Student: The target is gamma-glutamylcyclotransferase: MISVFVYGTLLTGEANHGVAEPYLDAAAPGAVRGVLVDNGDYPALLIGKAAESDPEAIVYGEWLTISIEGLLAMDELEQYYGPGDLRNDYERVRITDVDGTRSGWVYIWSETRGCPPIRSGSWRER

The starting nanobody, numbered sequentially along its chain, is: QVQLVESGGGLVQVGGSLRLSCVVSGSISGGYILGWYRQAPGKRREMVADIFWSGLALYAGSVKGRFTISRDNAKKTSYLQMNNVKPEDTGVYYCRLIDYKIYWGQGTQVTVSS

The two are predicted to dock like this:
Amino acid sequence: MISVFVYGTLLTGEANHGVAEPYLDAAAPGAVRGVLVDNGDYPALLIGKAAESDPEAIVYGEWLTISIEGLLAMDELEQYYGPGDLRNDYERVRITDVDGTRSGWVYIWSETRGCPPIRSGSWRER
Amino acid sequence: QVQLVESGGGLVQVGGSLRLSCVVSGSISGGYILGWYRQAPGKRREMVADIFWSGLALYAGSVKGRFTISRDNAKKTSYLQMNNVKPEDTGVYYCRLIDYKIYWGQGTQVTVSS
């Protein structure tokens, strides 16, 4: 089973959760360090150097435990084709929860693309 | 239906201490995150502290070393111990819970007087 941190439309109760649901073993609340930006219909996460504008920022979301088929379905939704592929919309990288207890995959952008921050760190409270 | 009820707010002198409580009622899943936020008049609501299911606590820089968040999972309760309070700590303090939804309490007023 594979762990993926989600923070936007894949969250329980959000528009695209159904992409993960057939492959989902478990979901649990969690948080990562990063900056969340709003592209209108969906958010994006920035981490590390791309999040230097607010190094204390927290993004709240869920850890999904899914099958490899679920990960591939999410890759399709996020337009991720592999490491460093120029066609990628999102990049998929490793991340650890703020409390250090869980690690897994997350989809990110490397820059804001001019989108405003979601100051709450929560897509549900945008 | 989930409800959060804050208590313990009131008047406190500069340098004094106050303890806030938040009791969660209703059906919620395990693993939830508890937190305290505050809002001063004319200001945005700001994070004060979060406490995760693991017991990890995170604090806003303005309260580090003065405030302590804790939780009692058996009682479904979050506590905020406020020590060495300052005038800028004045505001309405809200309890927040995250599981599959985000829940807010009604708020409790804390007023720091000289």
């Amino acid at each position: 089973m594979i762990s993926v941190f989600v923070y936007g439309t894949l969250l329980t109760g959000e528009a695209n959760h159904g992409v993960a649901e057939p492959y989902l073993d478990a979901a649990a609340p969690g948080a990562v360090r990063g900056v969340l930006v709003d592209n209108g219909d969906y958010p994006a996460l920035l981490i590390g150097k791309a999040a230097e504008s607010d190094p204390e920022a927290i993004v709240y979301g869920e850890w999904l435990t899914i099958s490899i088929e679920g990960l591939l379905a999410m890759d399709e939704l996020e337009q991720y084709y592999g490491p460093g592929d120029l066609r990628n919309d999102y990049e998929r990288v490793r991340i650890t929860d703020v409390d250090g207890t869980r690690s897994g995959w997350v989809y990110i952008w490397s820059e804001t693309r001019g989108c405003p921050p979601i100051r709450s760190g929560s897509w549900r409270e945008r | 239906q989930v409800q959060l009820v804050e208590s313990g707010g009131g008047l406190v002198q500069v340098g004094g201490s106050l303890r806030l409580s938040c009791v969660v009622s209703g059906s919620i899943s395990g693993g939830y995150i508890l937190g305290w936020y505050r809002q001063a008049p004319g200001k945005r609501r700001e994070m004060v502290a979060d406490i995760f299911w693991s017991g990890l606590a995170l604090y806003a820089g303005s309260v580090k070393g003065r405030f302590t968040i804790s939780r009692d999972n058996a009682k479904k309760t979050s506590y905020l111990q406020m020590n060495n309070v300052k005038p800028e700590d004045t505001g309405v303090y809200y309890c927040r819970l995250i599981d599959y939804k985000i829940y807010w309490g009604q708020g409790t007023q804390v007023t720091v007087s000289s």

All structures and binding effects here are computed predictions, not measurements.

How's binding affected by I102V?

Tutor: It isn't, really, in the prediction, so the starting design remains our reference. Ile102, in the binder's CDR3 loop, rests against the target's Arg124 and Glu125. Valine is one carbon smaller but still hydrophobic, and it keeps both contacts.

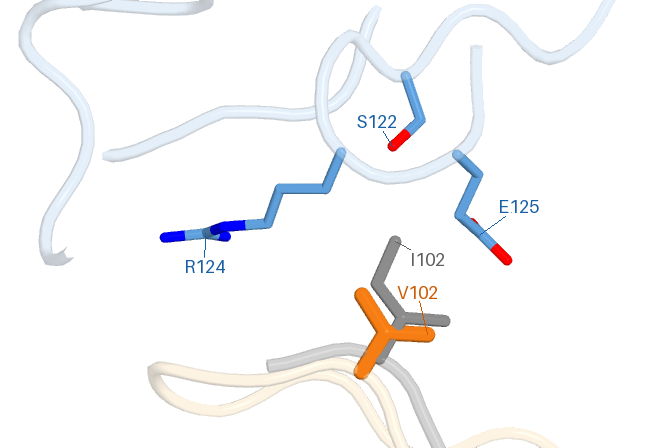
I102V beside target Ser122, Arg124 and Glu125, with the old side chain gray, the new one orange and target residues blue. Each close-up shows one of several predicted models, with close polar atoms joined by dashes; the text follows the consensus of the predictions, so the two can differ.

Student: How would binding shift if the binder took on D99R?

Tutor: It is predicted to weaken sharply. Asp99 in CDR3 only grazes target Pro29, Glu62 and Arg124, yet the mutant has no reliable pose. A long, positive side chain may fit poorly near Arg124.

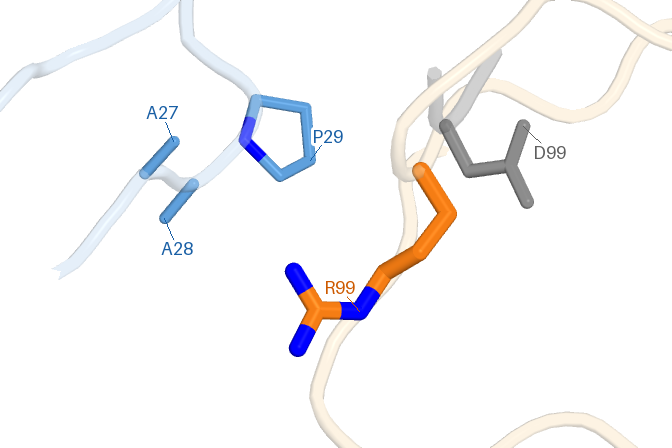
D99R with target Ala27, Ala28 and Pro29.

Student: If we introduce I102S, should we expect the binder to improve?

Tutor: No, expect a large decline. With serine replacing the isoleucine against target Arg124 and Glu125, the binder's placement becomes uncertain. Since valine is tolerated, this position probably needs nonpolar surface to meet the carbon stems of those charged residues.

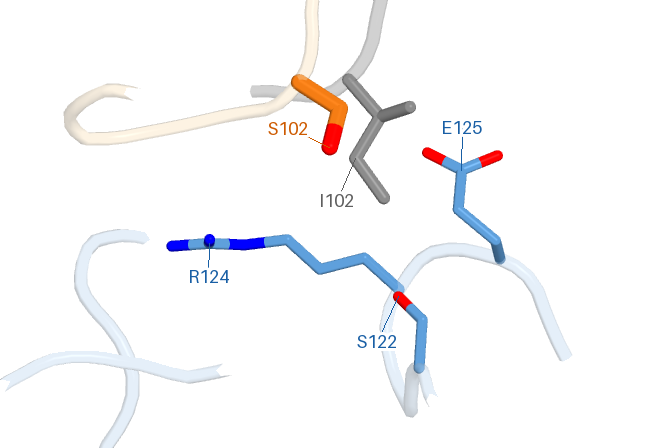
I102S with target Ser122, Arg124 and Glu125.

Student: Does the Y32R/L58F mutant show enhanced affinity over the reference?

Tutor: No, predicted affinity is greatly diminished. In the reference, CDR1's Tyr32 brushes target Pro29 and CDR2's Leu58 leans on target Val98. The mutant has no dependable pose, and the added charge, the rigid ring or both could be responsible.

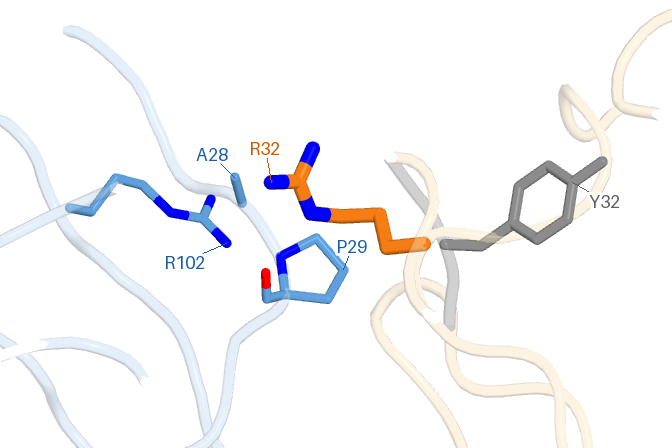
Y32R, laid onto the earlier design's pose, with target Ala28, Pro29 and Arg102.

Student: What happens to binding if we go with S54T?

Tutor: Predicted binding gets much weaker. Ser54 in CDR2 hydrogen-bonds to the target's Asp99. Threonine keeps a hydroxyl, but the mutant cannot be placed with confidence, so its extra methyl may crowd the site or misdirect that bond.

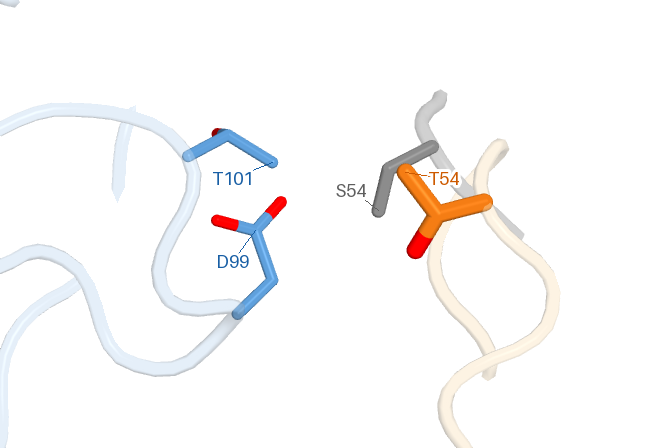
S54T with target Asp99 and Thr101.

Student: How's binding affected by G31D?

Tutor: Hardly at all, as modelled. Gly31 in CDR1 skims target Pro29, whereas aspartate forms a salt bridge with target Arg102. Exposed charge pairs often gain little over contact with water, which may apply here. The edit is not kept.

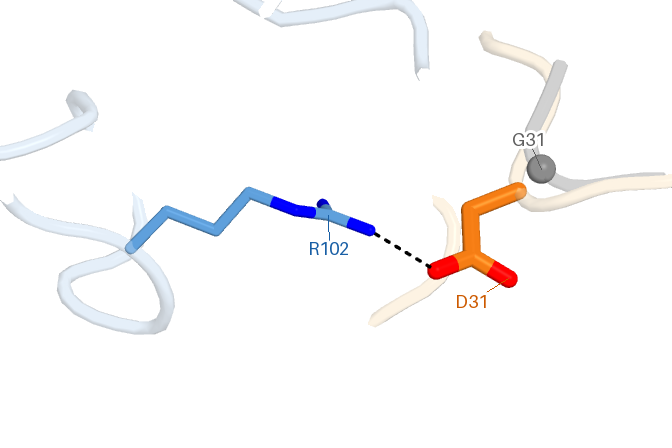
G31D with target Arg102.

Student: How would binding shift with I33Y?

Tutor: It is expected to weaken greatly. Ile33 in CDR1 lies against target Pro29 and Gly30, and tyrosine leaves the pose unresolved. So close to the target's backbone, there may be no room for a large ring.

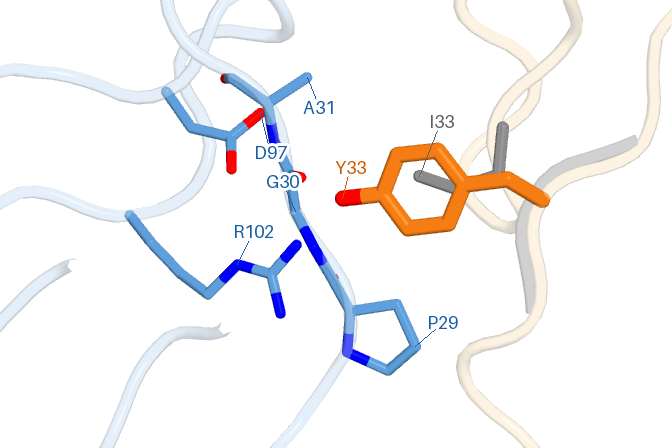
I33Y, laid onto the earlier design's pose, with target Pro29, Gly30, Ala31, Asp97 and Arg102.

Student: Should we expect the binder to improve with S54N/D99W?

Tutor: No, expect a decline. The edits replace the serine that bonds to the target's Asp99 and put a bulky ring at the binder's own position 99, near target Pro29. No trustworthy pose emerges, and their effects cannot be separated.

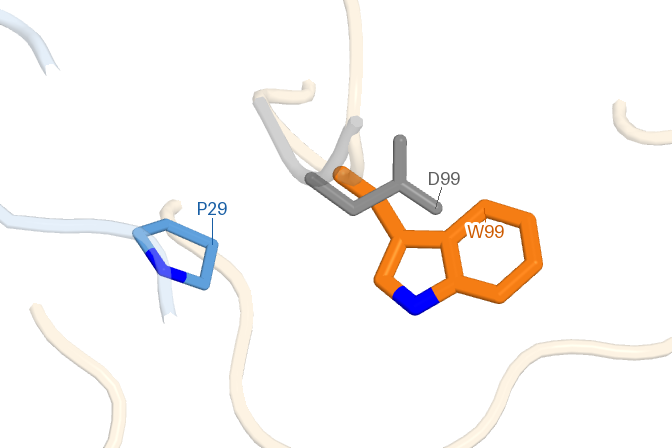
D99W, laid onto the earlier design's pose, with target Pro29.

Student: Does R96E enhance affinity over the reference?

Tutor: No, computed affinity drops steeply. Arg96 in CDR3 lies against target Tyr60 and forms a salt bridge with target Glu125. Glutamate gives no settled pose, plausibly because it is shorter and turns that attraction into repulsion.

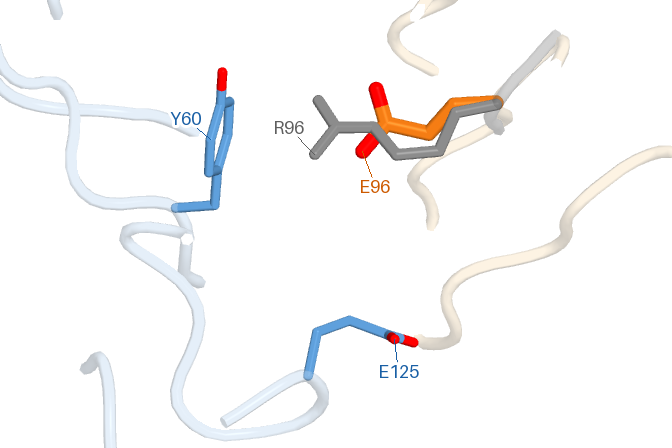
R96E with target Tyr60 and Glu125.

Student: What happens if we go with L58Y?

Tutor: Modelled binding gets far weaker. The binder's Leu58 touches target Val98, while the tyrosine mutant has no clear placement. Both mutants with a ring here fare badly, suggesting a preference for a compact aliphatic side chain.

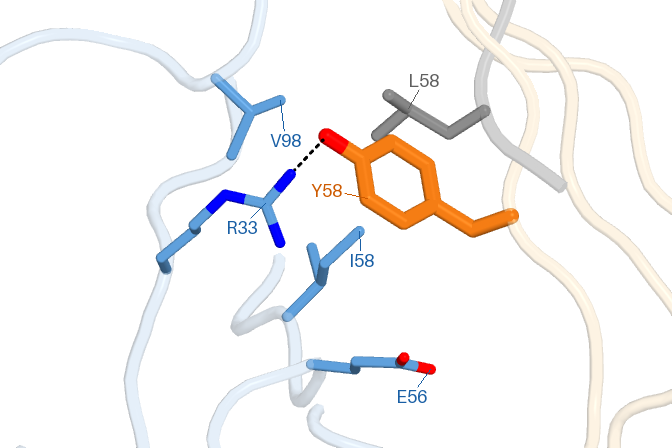
L58Y with target Arg33, Glu56, Ile58 and Val98.

Student: How's binding affected by R96Y/I102N?

Tutor: Very negatively, by prediction. Tyrosine cannot supply the salt bridge to target Glu125, and asparagine puts a polar group where isoleucine meets target Arg124 and Glu125. Either could explain the uncertain pose.

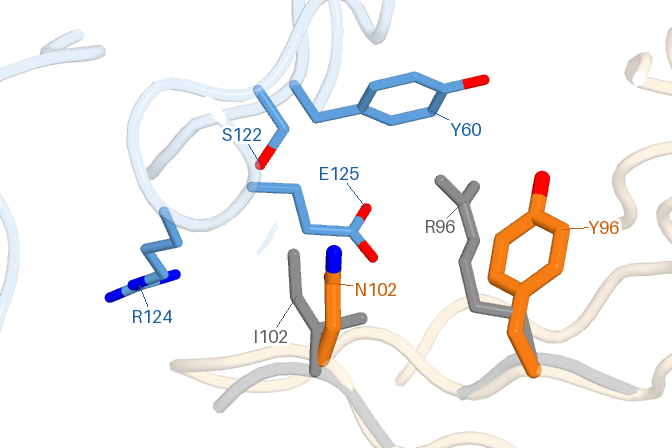
R96Y/I102N, laid onto the earlier design's pose, with target Tyr60, Ser122, Arg124 and Glu125.

Student: How would binding shift if the binder took on I98Y?

Tutor: It is predicted to strengthen, and this mutant becomes the reference. Ile98 in CDR3 contacts only target Tyr60. Tyrosine keeps that contact, reaches target Pro29 and hydrogen-bonds to the backbone of target Gly61. A ring with a polar tip seems to suit these strands.

Other binder residues adjust too. Ile33 gives up target Pro29 and Gly30 to Tyr32, which also hydrogen-bonds to target Asp97, and the binder's Asp50 stops packing against Tyr60.

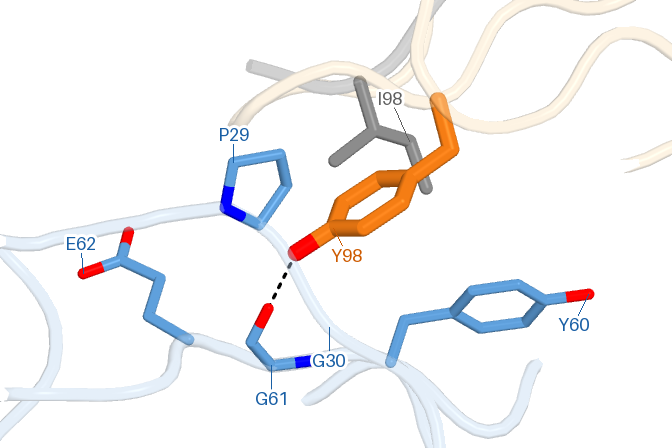
I98Y with target Pro29, Gly30, Tyr60, Gly61 and Glu62.

Student: If we introduce G31D on this reference, should we expect improvement?

Tutor: No, expect a steep decline. The binder's Gly31 now has no steady target contact, and aspartate leaves the pose in doubt. Its contacts don't explain this, though the changes around CDR1 may matter. An edit that is neutral in one background can be costly in another.

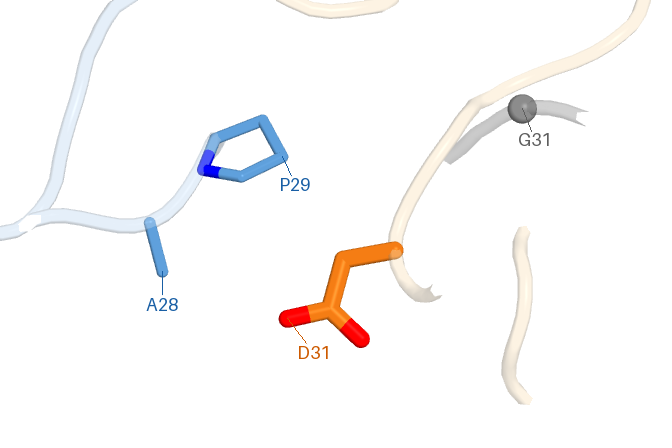
G31D, laid onto the earlier design's pose, with target Ala28 and Pro29.

Student: Does the Y100T mutant show enhanced affinity?

Tutor: Yes, predicted affinity is greatly enhanced, making this the reference. Tyr100 in CDR3 lies against target Ala27, Ala28, Pro29 and Glu62 and hydrogen-bonds to Ala27's backbone. Threonine trades these for contact with target Thr12, while keeping the backbone hydrogen bond to target Arg124.

The binder's Tyr32 loses its recent contacts, but Ile33 returns to target Gly30, Asp50 packs against target Tyr60 again, and Leu58 meets target Ile58. The smaller residue may let the whole binder seat better, despite touching less itself.

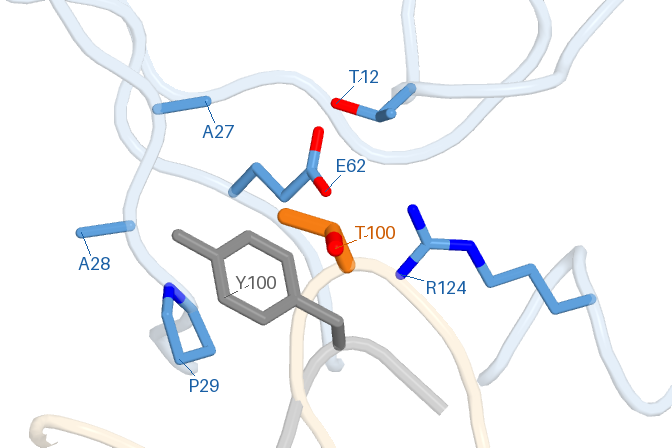
Y100T with target Thr12, Ala27, Ala28, Pro29, Glu62 and Arg124.

Student: What happens to binding with L58I?

Tutor: Nothing really; predicted binding is roughly unchanged, and leucine stays. Both side chains rest on the target's Ile58, consistent with their similar size and hydrophobicity. Nearby, binder Phe52 gains contact with target Asp99, while binder Leu56 loses target Val98.

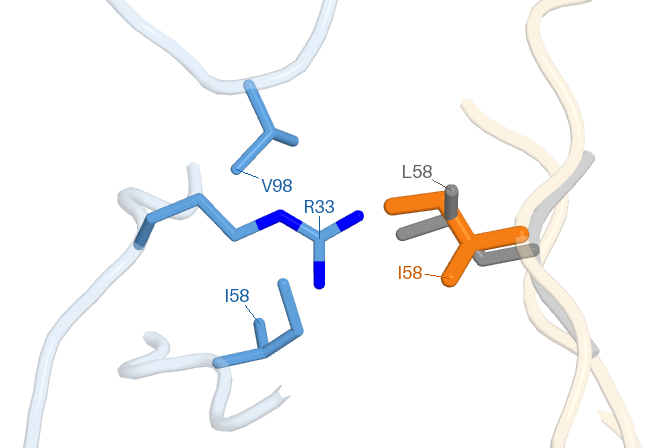
L58I with target Arg33, Ile58 and Val98.

Student: How's binding affected by I33V/Y98P?

Tutor: Very negatively, as computed. In the reference, binder Ile33 touches target Gly30, while Tyr98 nestles against target Pro29, Tyr60 and Gly61, hydrogen-bonding to the backbone of the last two and to Arg124. The mutant has no convincing pose. Proline cannot reproduce that network and may distort the loop, though the shorter valine could contribute too.

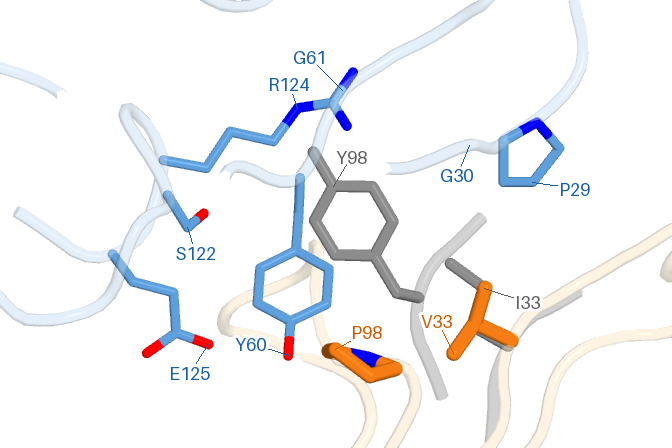
I33V/Y98P with target Pro29, Gly30, Tyr60, Gly61 and Arg124.

Student: How would binding shift with D99I?

Tutor: It is expected to weaken severely. The binder's Asp99 now touches target Pro29 and makes a backbone hydrogen bond to target Arg124. Isoleucine leaves the placement unclear. Together with the arginine and tryptophan mutants, this suggests the position wants something small and polar.

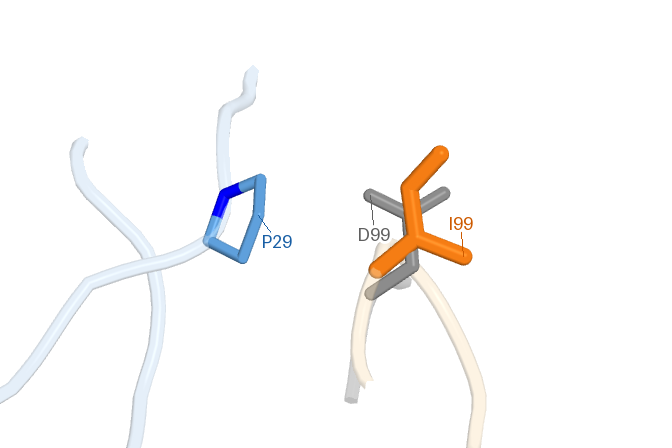
D99I with target Pro29.

Student: If we introduce D99S/I102V, should we expect the binder to improve?

Tutor: Yes, improvement is expected, and both edits are kept. Ser99 loses contact with target Pro29 but retains the backbone hydrogen bond to Arg124, while Val102 preserves isoleucine's contacts with target Arg124 and Glu125. I102V alone is neutral in the starting design, which hints at the serine, but neither edit is isolated in this background and no new contact explains the gain.

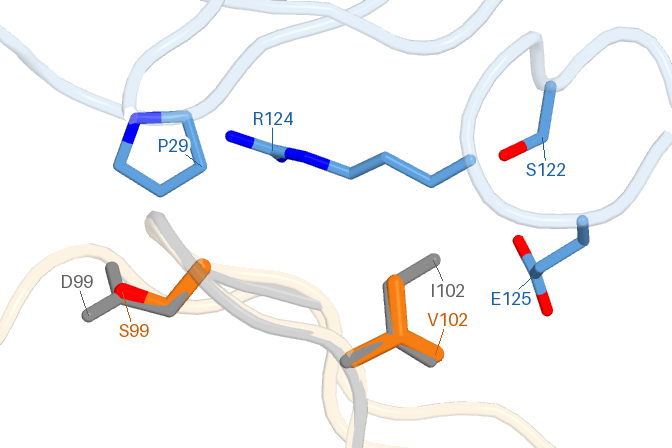
D99S/I102V with target Pro29, Ser122, Arg124 and Glu125.

Student: Which design is best overall?

Tutor: The one carrying I98Y/D99S/Y100T/I102V, all in CDR3. It is predicted to bind far better than the start, with a confidently modelled interface. Its sequence is: QVQLVESGGGLVQVGGSLRLSCVVSGSISGGYILGWYRQAPGKRREMVADIFWSGLALYAGSVKGRFTISRDNAKKTSYLQMNNVKPEDTGVYYCRLYSTKVYWGQGTQVTVSS

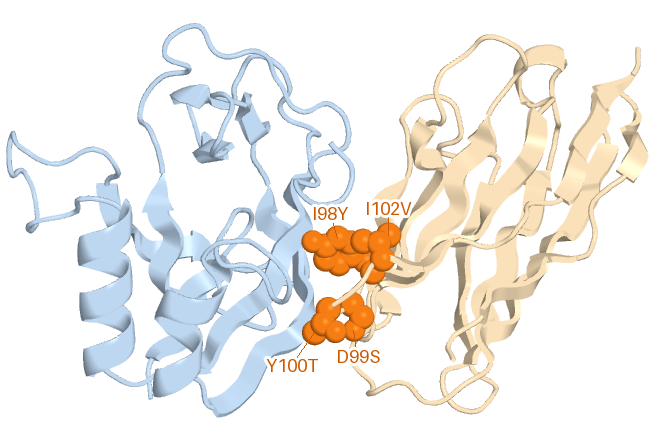
The whole final complex, with the target pale blue, the binder pale orange and side chains that differ from the start as orange spheres.

Student: What does this target want from a binder?

Tutor: The predictions favor a CDR3 that grips target Tyr60, Gly61, Arg124 and Glu125. On the binder, that means arginine at 96 for the salt bridge, tyrosine at 98 for packing and hydrogen bonds, small polar residues at 99 and 100 with backbone bonds to Arg124, and valine or isoleucine at 102.

Around that core, they favor aliphatic residues at binder positions 33 and 58, against target Gly30 and Ile58, and serine at 54 to bond with target Asp99. The binder's Asp50 holds target Tyr60, and its Phe52 and Leu56 together cover target Ala31, Val98 and Asp99, although no mutant tests those three binder positions.

They disfavor rings at binder positions 33 and 58, threonine at 54, a negative charge at 96, bulk at 99 or 100, and a polar residue at 102. Proline at 98 is suspect, and aspartate at 31 is neutral or very costly, depending on the rest of the design.